The starting design was a 120-residue nanobody (VHH) that sat against the histidine biosynthesis bifunctional protein HisIE using all three CDRs and a little framework. Every structure and binding outcome here was computed, and none was measured.

Target: MAKEYTEELLIDFGSDGKKLLPVVTQDFTTKEVLILSFVNQEAFEETRRSGYATYWSRSRNELWKKGLTSGDLLRMEEIRINCEQNSLLYLVTPEGKGACHAKDESGMPFSSCYYRKITDSNKLEKI

Starting binder: QVQLQESGGGLVQPGGSLRLSCAASGLISDNYIMSWYRQAPGKERELVATTGTTERLTQYADSVKGRFTISRDNAKNTVSLQMNSLKPEDTAVYYCNLIDLANPGSTHYWGQGTQVTVSS

CDR2 lay along a target helix, where binder Arg56 formed a salt bridge with Glu42 and binder Thr53 hydrogen-bonded to Glu46 and, through its own backbone, to Arg49. Binder Leu57 nestled between that helix and the target's strand residues Thr54, Leu63, Trp64 and Lys65. From CDR1, Asn31 hydrogen-bonded to the backbone of target Ser50. Binder Ile33 and Thr50 leaned on target Leu68, and framework Leu47 on target Thr69. In CDR3, Leu101 rested against target Tyr52, while Ser106 hydrogen-bonded to target Tyr52 and Glu95.

Trial 1, T54V/G105D, was predicted to bind far more loosely than the start. Binder Thr54 had only grazed target Glu46, Arg49 and Leu63, and binder Gly105 had grazed target Glu95. The variant gave no reliable pose. An aspartate near Glu95 could be repelled, but either mutation might have been responsible. The start remained the working design.

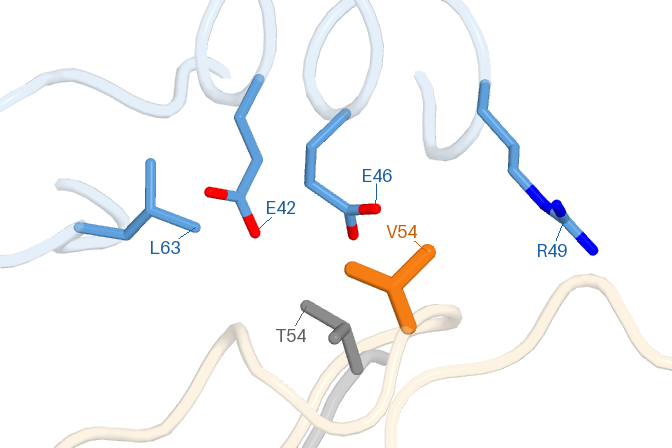
T54V near target Glu42, Glu46, Arg49 and Leu63, with the old side chain gray, the new one orange and target residues blue. In every panel, a dashed line is a polar contact in that particular model; the text follows the consensus of the predictions, so the two can differ.

In trial 2, the complex bearing G105P was predicted to be tighter. The proline settled against target Glu95, which the glycine had hardly reached, and neighbouring binder Pro104 gained contact with target Arg75. Proline adds surface and restricts the backbone, so it may have held CDR3 in a shape that suited this patch. G105P entered the working design.

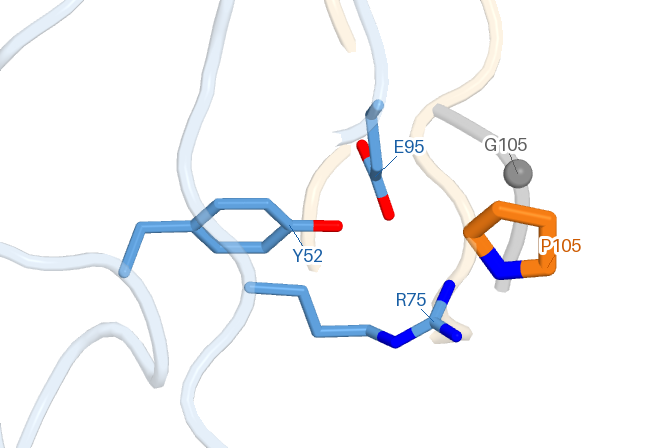
G105P with target Tyr52, Arg75 and Glu95.

Modelled binding after L57W/P104Q, trial 3, was greatly reduced. In CDR2, the tryptophan kept the leucine's contacts with target Leu63 and Lys65 but traded Trp64 for Glu46. In CDR3, the glutamine still met target Arg75. New contacts appeared elsewhere, but binder Thr53 lost its backbone bond to target Arg49, and framework Tyr37 lost a hydrogen bond to the backbone of target Thr69. Extra bulk, a more flexible loop or both could explain this, and the pair was dropped.

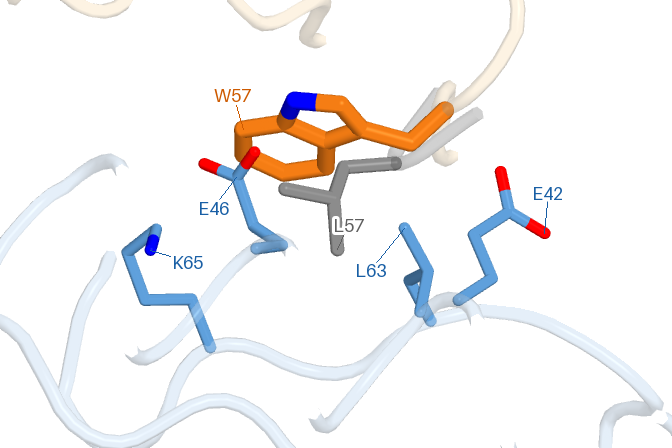
L57W with target Glu42, Glu46, Leu63 and Lys65, the old binder overlaid on the new pose.

The N31E variant of trial 4 was expected to bind much more weakly than the working design. In CDR1, Asn31 had rested on target Ser50 and bonded to its backbone, whereas with glutamate no dependable pose emerged. Glutamate is longer, charged and lacks the amide's hydrogen-bond donor, so it probably could not reproduce that bond.

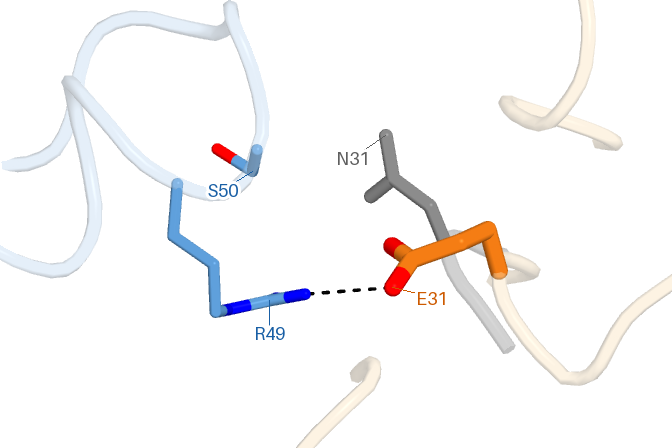
N31E beside target Arg49 and Ser50.

Trial 5 modified CDR3 with L101F, and predicted affinity fell sharply. The ring kept the leucine's contact with target Tyr52 and also reached Lys65 and Leu73. Despite further gains, including a bond from binder Asn31 to target Arg49, the binder lost the Tyr37 bond and the Thr53 backbone bond. The larger side chain may have nudged the whole binder out of register, and leucine stayed.

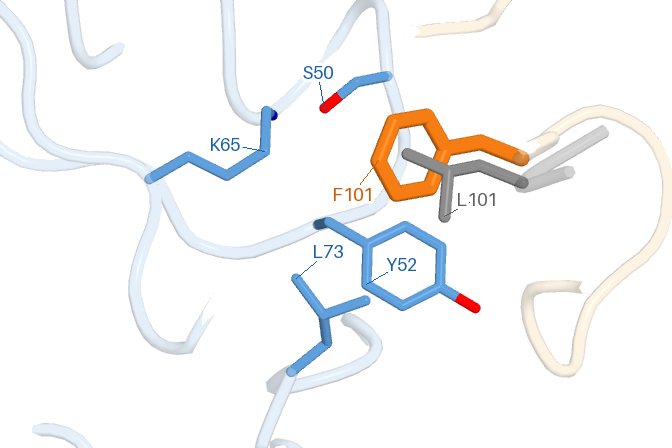
L101F among target Ser50, Tyr52, Lys65 and Leu73.

Trial 6, I28T/H108R, came out tighter than the working design in the prediction. Position 28 in CDR1 had no lasting target contact with either side chain. In CDR3, His108 had only brushed target Gly71, whereas arginine hydrogen-bonded to the backbone of target Thr69, although binder Pro105 lost its packing against target Glu95. Arginine's long reach is a plausible explanation, but the mutations were not tested separately. Both were carried forward.

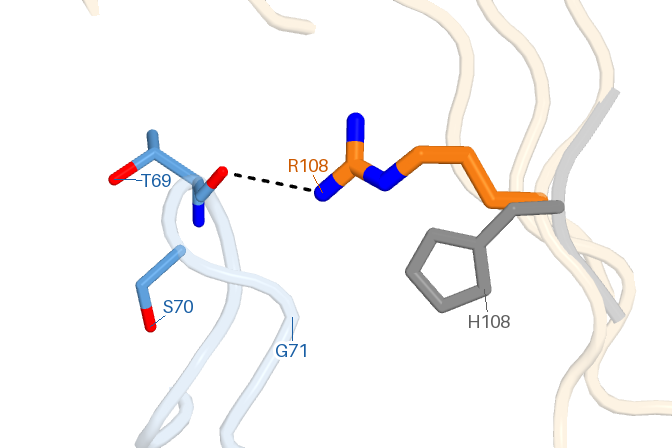
H108R beside target Thr69, Ser70 and Gly71.

The complex with M34A, trial 7, was also modelled as tighter. Neither methionine nor alanine at this CDR1 position held a contact with the target, but binder Leu57 gained one with target Leu68. This position usually points into a nanobody's core, so a smaller residue may have let the loops settle differently, though the contacts do not establish that. M34A joined the working design.

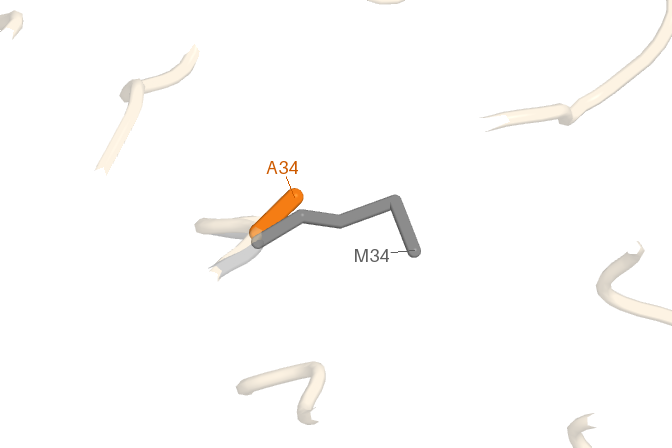
M34A, with no target residue close enough to be drawn.

Predicted binding after R108E, trial 8, was reduced. By then binder Arg108 only skimmed target Thr69, Ser70 and Gly71, and glutamate made no persistent contact at all. The Tyr37 bond disappeared, along with the packing of binder Ile33 on target Leu73 and binder Thr50 on target Thr69. An acid may be a poor neighbour for this loop's backbone carbonyls, and arginine was retained.

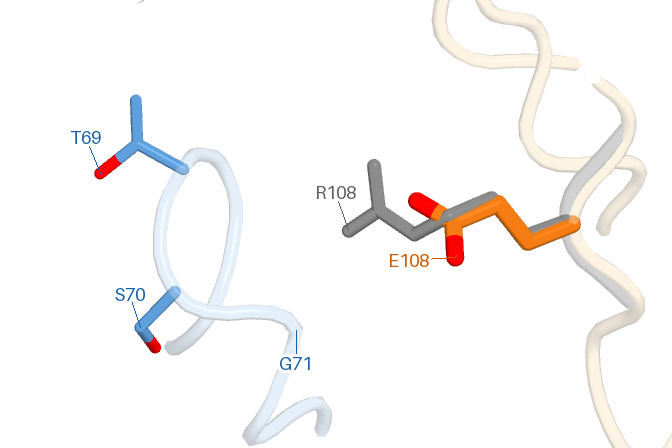
R108E beside target Thr69, Ser70 and Gly71.

The S106V variant of trial 9 was expected to show weaker binding. Binder Ser106 had bonded to target Tyr52 and Glu95 through its backbone, and to Glu95 through its hydroxyl. Valine packed against both and against target Leu73, but kept only the backbone bond to Glu95, and the Tyr37 bond went too. Hydrophobic contact apparently did not repay the lost hydrogen bonds.

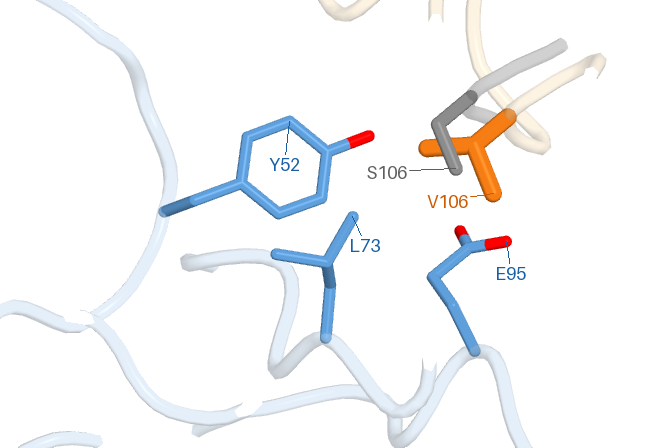
S106V with target Tyr52, Leu73 and Glu95.

Trial 10 introduced P104N, and computed affinity dropped steeply. Binder Pro104 had lain against target Arg75, while asparagine found no steady partner. Binder Thr53 and Gln59 picked up contacts, but Leu57 came away from target Glu46 and Leu68, and the Tyr37 bond broke. Such distant changes suggest that the proline helped set the binding angle as well as supplying a contact.

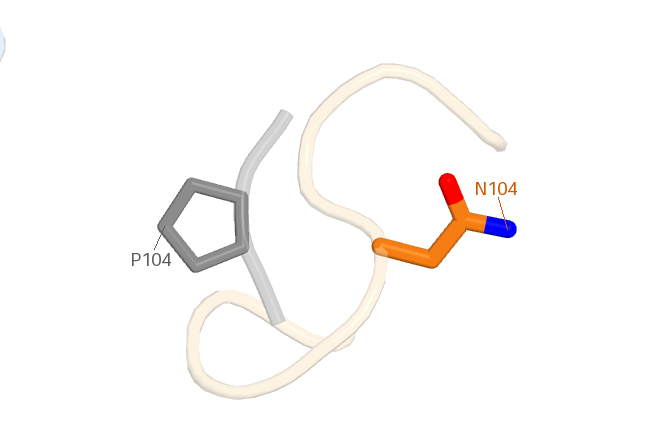
P104N, the old binder overlaid on the new pose, with no target residue near enough to be drawn.

Trial 11, S106H, was predicted to be far looser than the working design. In place of the serine's hydrogen bonds to target Tyr52 and Glu95, there was no trustworthy pose to inspect. Histidine can form hydrogen bonds too, so polarity alone seemed insufficient. Its ring was probably too large for this spot in CDR3.

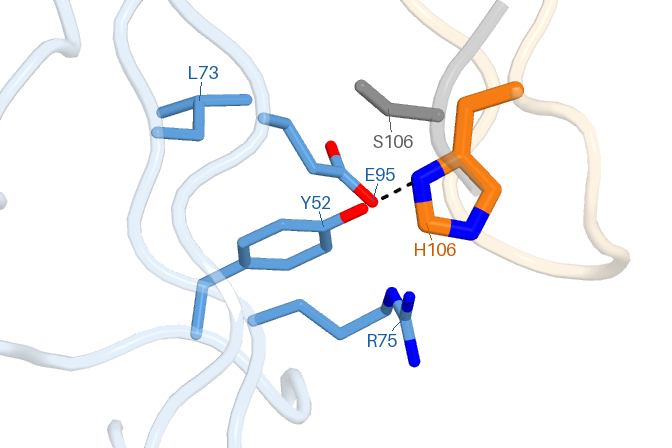
S106H with target Tyr52, Leu73, Arg75 and Glu95.

In trial 12, the complex bearing T53S was computed to be about as tight as the working design's. Serine kept this CDR2 position's hydrogen bond to target Glu46 and bonded to target Arg49 through its side chain, where threonine had used its backbone. The methyl group therefore looked dispensable, but with no clear gain, threonine stayed.

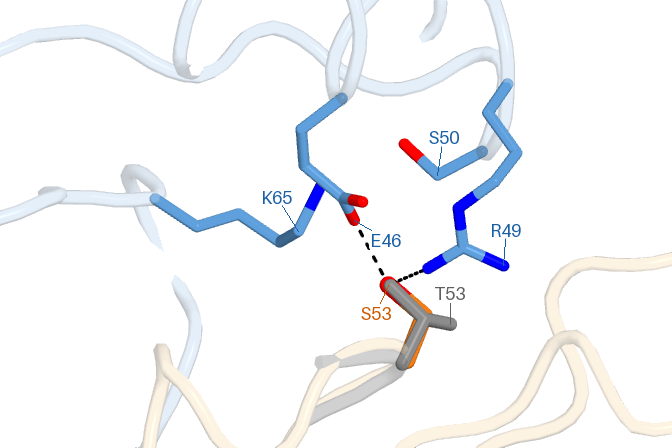
T53S with target Glu46, Arg49, Ser50 and Lys65.

Modelled binding after I33L/L57F, trial 13, was much reduced. Binder Ile33 had packed against target Leu68 and Leu73, whereas leucine only grazed Glu46, Trp64 and Leu68. Binder Phe57 gave up target Lys65 and Leu68 while adding target Glu42, Ala43, Thr54 and Trp56. The pose shifted, and binder Tyr37, Leu47 and Thr50 all lost hold of target Thr69. The binder seemed to gain the helix at the loop's expense, though this trial could not divide the blame.

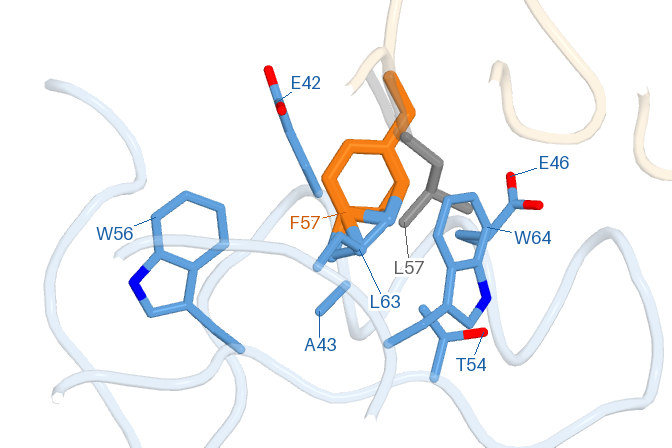
L57F with target Glu42, Ala43, Glu46, Thr54, Trp56, Leu63 and Trp64, the old binder overlaid on the new pose.

The I99L variant of trial 14 was expected to bind on par with the working design. In CDR3, Ile99 had lightly touched target Leu68, Gly71 and Leu73. Leucine packed properly against Leu73, but binder Ile33 lost that same contact and the Tyr37 bond went. The gains and losses may have cancelled, and the mutation was not kept.

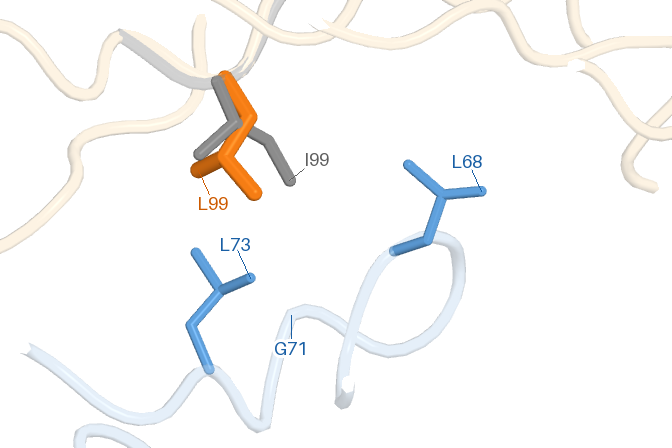
I99L with target Leu68, Gly71 and Leu73.

Trial 15 altered CDR2 with T53G, and predicted affinity fell. Glycine kept neither of the threonine's bonds to target Glu46 and Arg49. Binder Arg56 gained target Trp56, but binder Thr50, Thr54 and Leu57 lost contact with target Thr69, Glu46 and Leu68, respectively. Since serine had been tolerated, a small hydroxyl side chain appeared to be what secured this position to the helix.

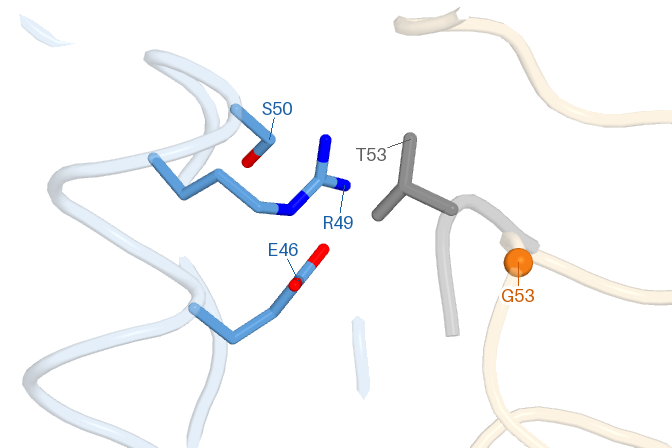
T53G beside target Glu46, Arg49 and Ser50.

Trial 16, S106M, came out far looser in the prediction. Methionine lay against target Tyr52, Leu73 and Glu95 but made none of the serine's hydrogen bonds. Binder Thr53 gained contacts, while Tyr37 and Thr50 let go of target Thr69 and Leu57 left target Glu46. Together with valine and histidine, this suggested that the site needs both small size and a hydroxyl.

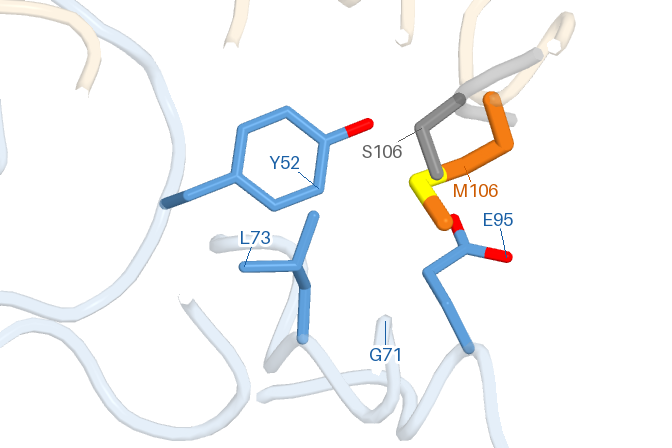
S106M with target Tyr52, Gly71, Leu73 and Glu95.

In trial 17, the complex bearing L57F alone was predicted to be much looser. Binder Leu57 had spanned target Glu46, Leu63, Trp64, Lys65 and Leu68, whereas phenylalanine met only Glu42, Glu46 and Leu63. Other contacts rearranged, and binder Tyr37 and Thr50 again lost target Thr69. The ring was thus enough to cause a large predicted loss without I33L, probably because it fitted poorly between helix and strand.

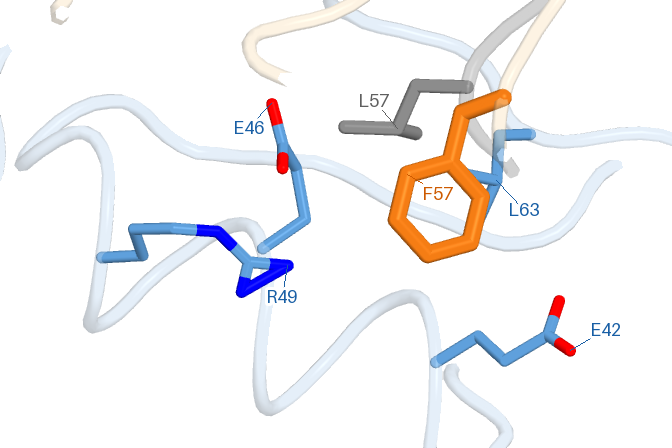
L57F with target Glu42, Glu46, Arg49 and Leu63, the old binder overlaid on the new pose.

The best design overall was the one from trial 7, carrying I28T/M34A/G105P/H108R. It was predicted to bind far better than the start, with a confidently modelled interface.

Final binder: QVQLQESGGGLVQPGGSLRLSCAASGLTSDNYIASWYRQAPGKERELVATTGTTERLTQYADSVKGRFTISRDNAKNTVSLQMNSLKPEDTAVYYCNLIDLANPPSTRYWGQGTQVTVSS

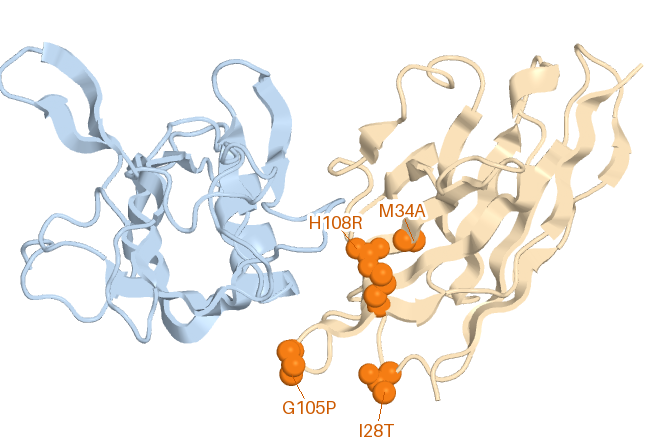
The final complex, with the target pale blue, the binder pale orange and the side chains that differ from the start as orange spheres.

Along the target helix, the predictions favor compact hydrogen-bonding residues on the binder: asparagine at 31 for the backbone of target Ser50, and threonine or serine at 53 for target Glu46 and Arg49. Binder Arg56 supplied a salt bridge to target Glu42 but was never varied. The hydrophobic contacts favor leucine at binder positions 57 and 101. The target's Leu68 and Thr69 loop was held by binder Ile33, Tyr37, Leu47, Thr50 and Gln59. Many poorer variants lost the Tyr37 bond there, although I99L lost it at no clear cost.

In CDR3, the predictions favor prolines at 104 and 105, serine at 106 for target Tyr52 and Glu95, and arginine over glutamate at 108. Away from the interface, they favor alanine over methionine at binder position 34. They argue against aromatic rings at 57 or 101, glutamate at 31, glycine at 53 and larger residues at 106, even where the bigger side chain touches more of the target.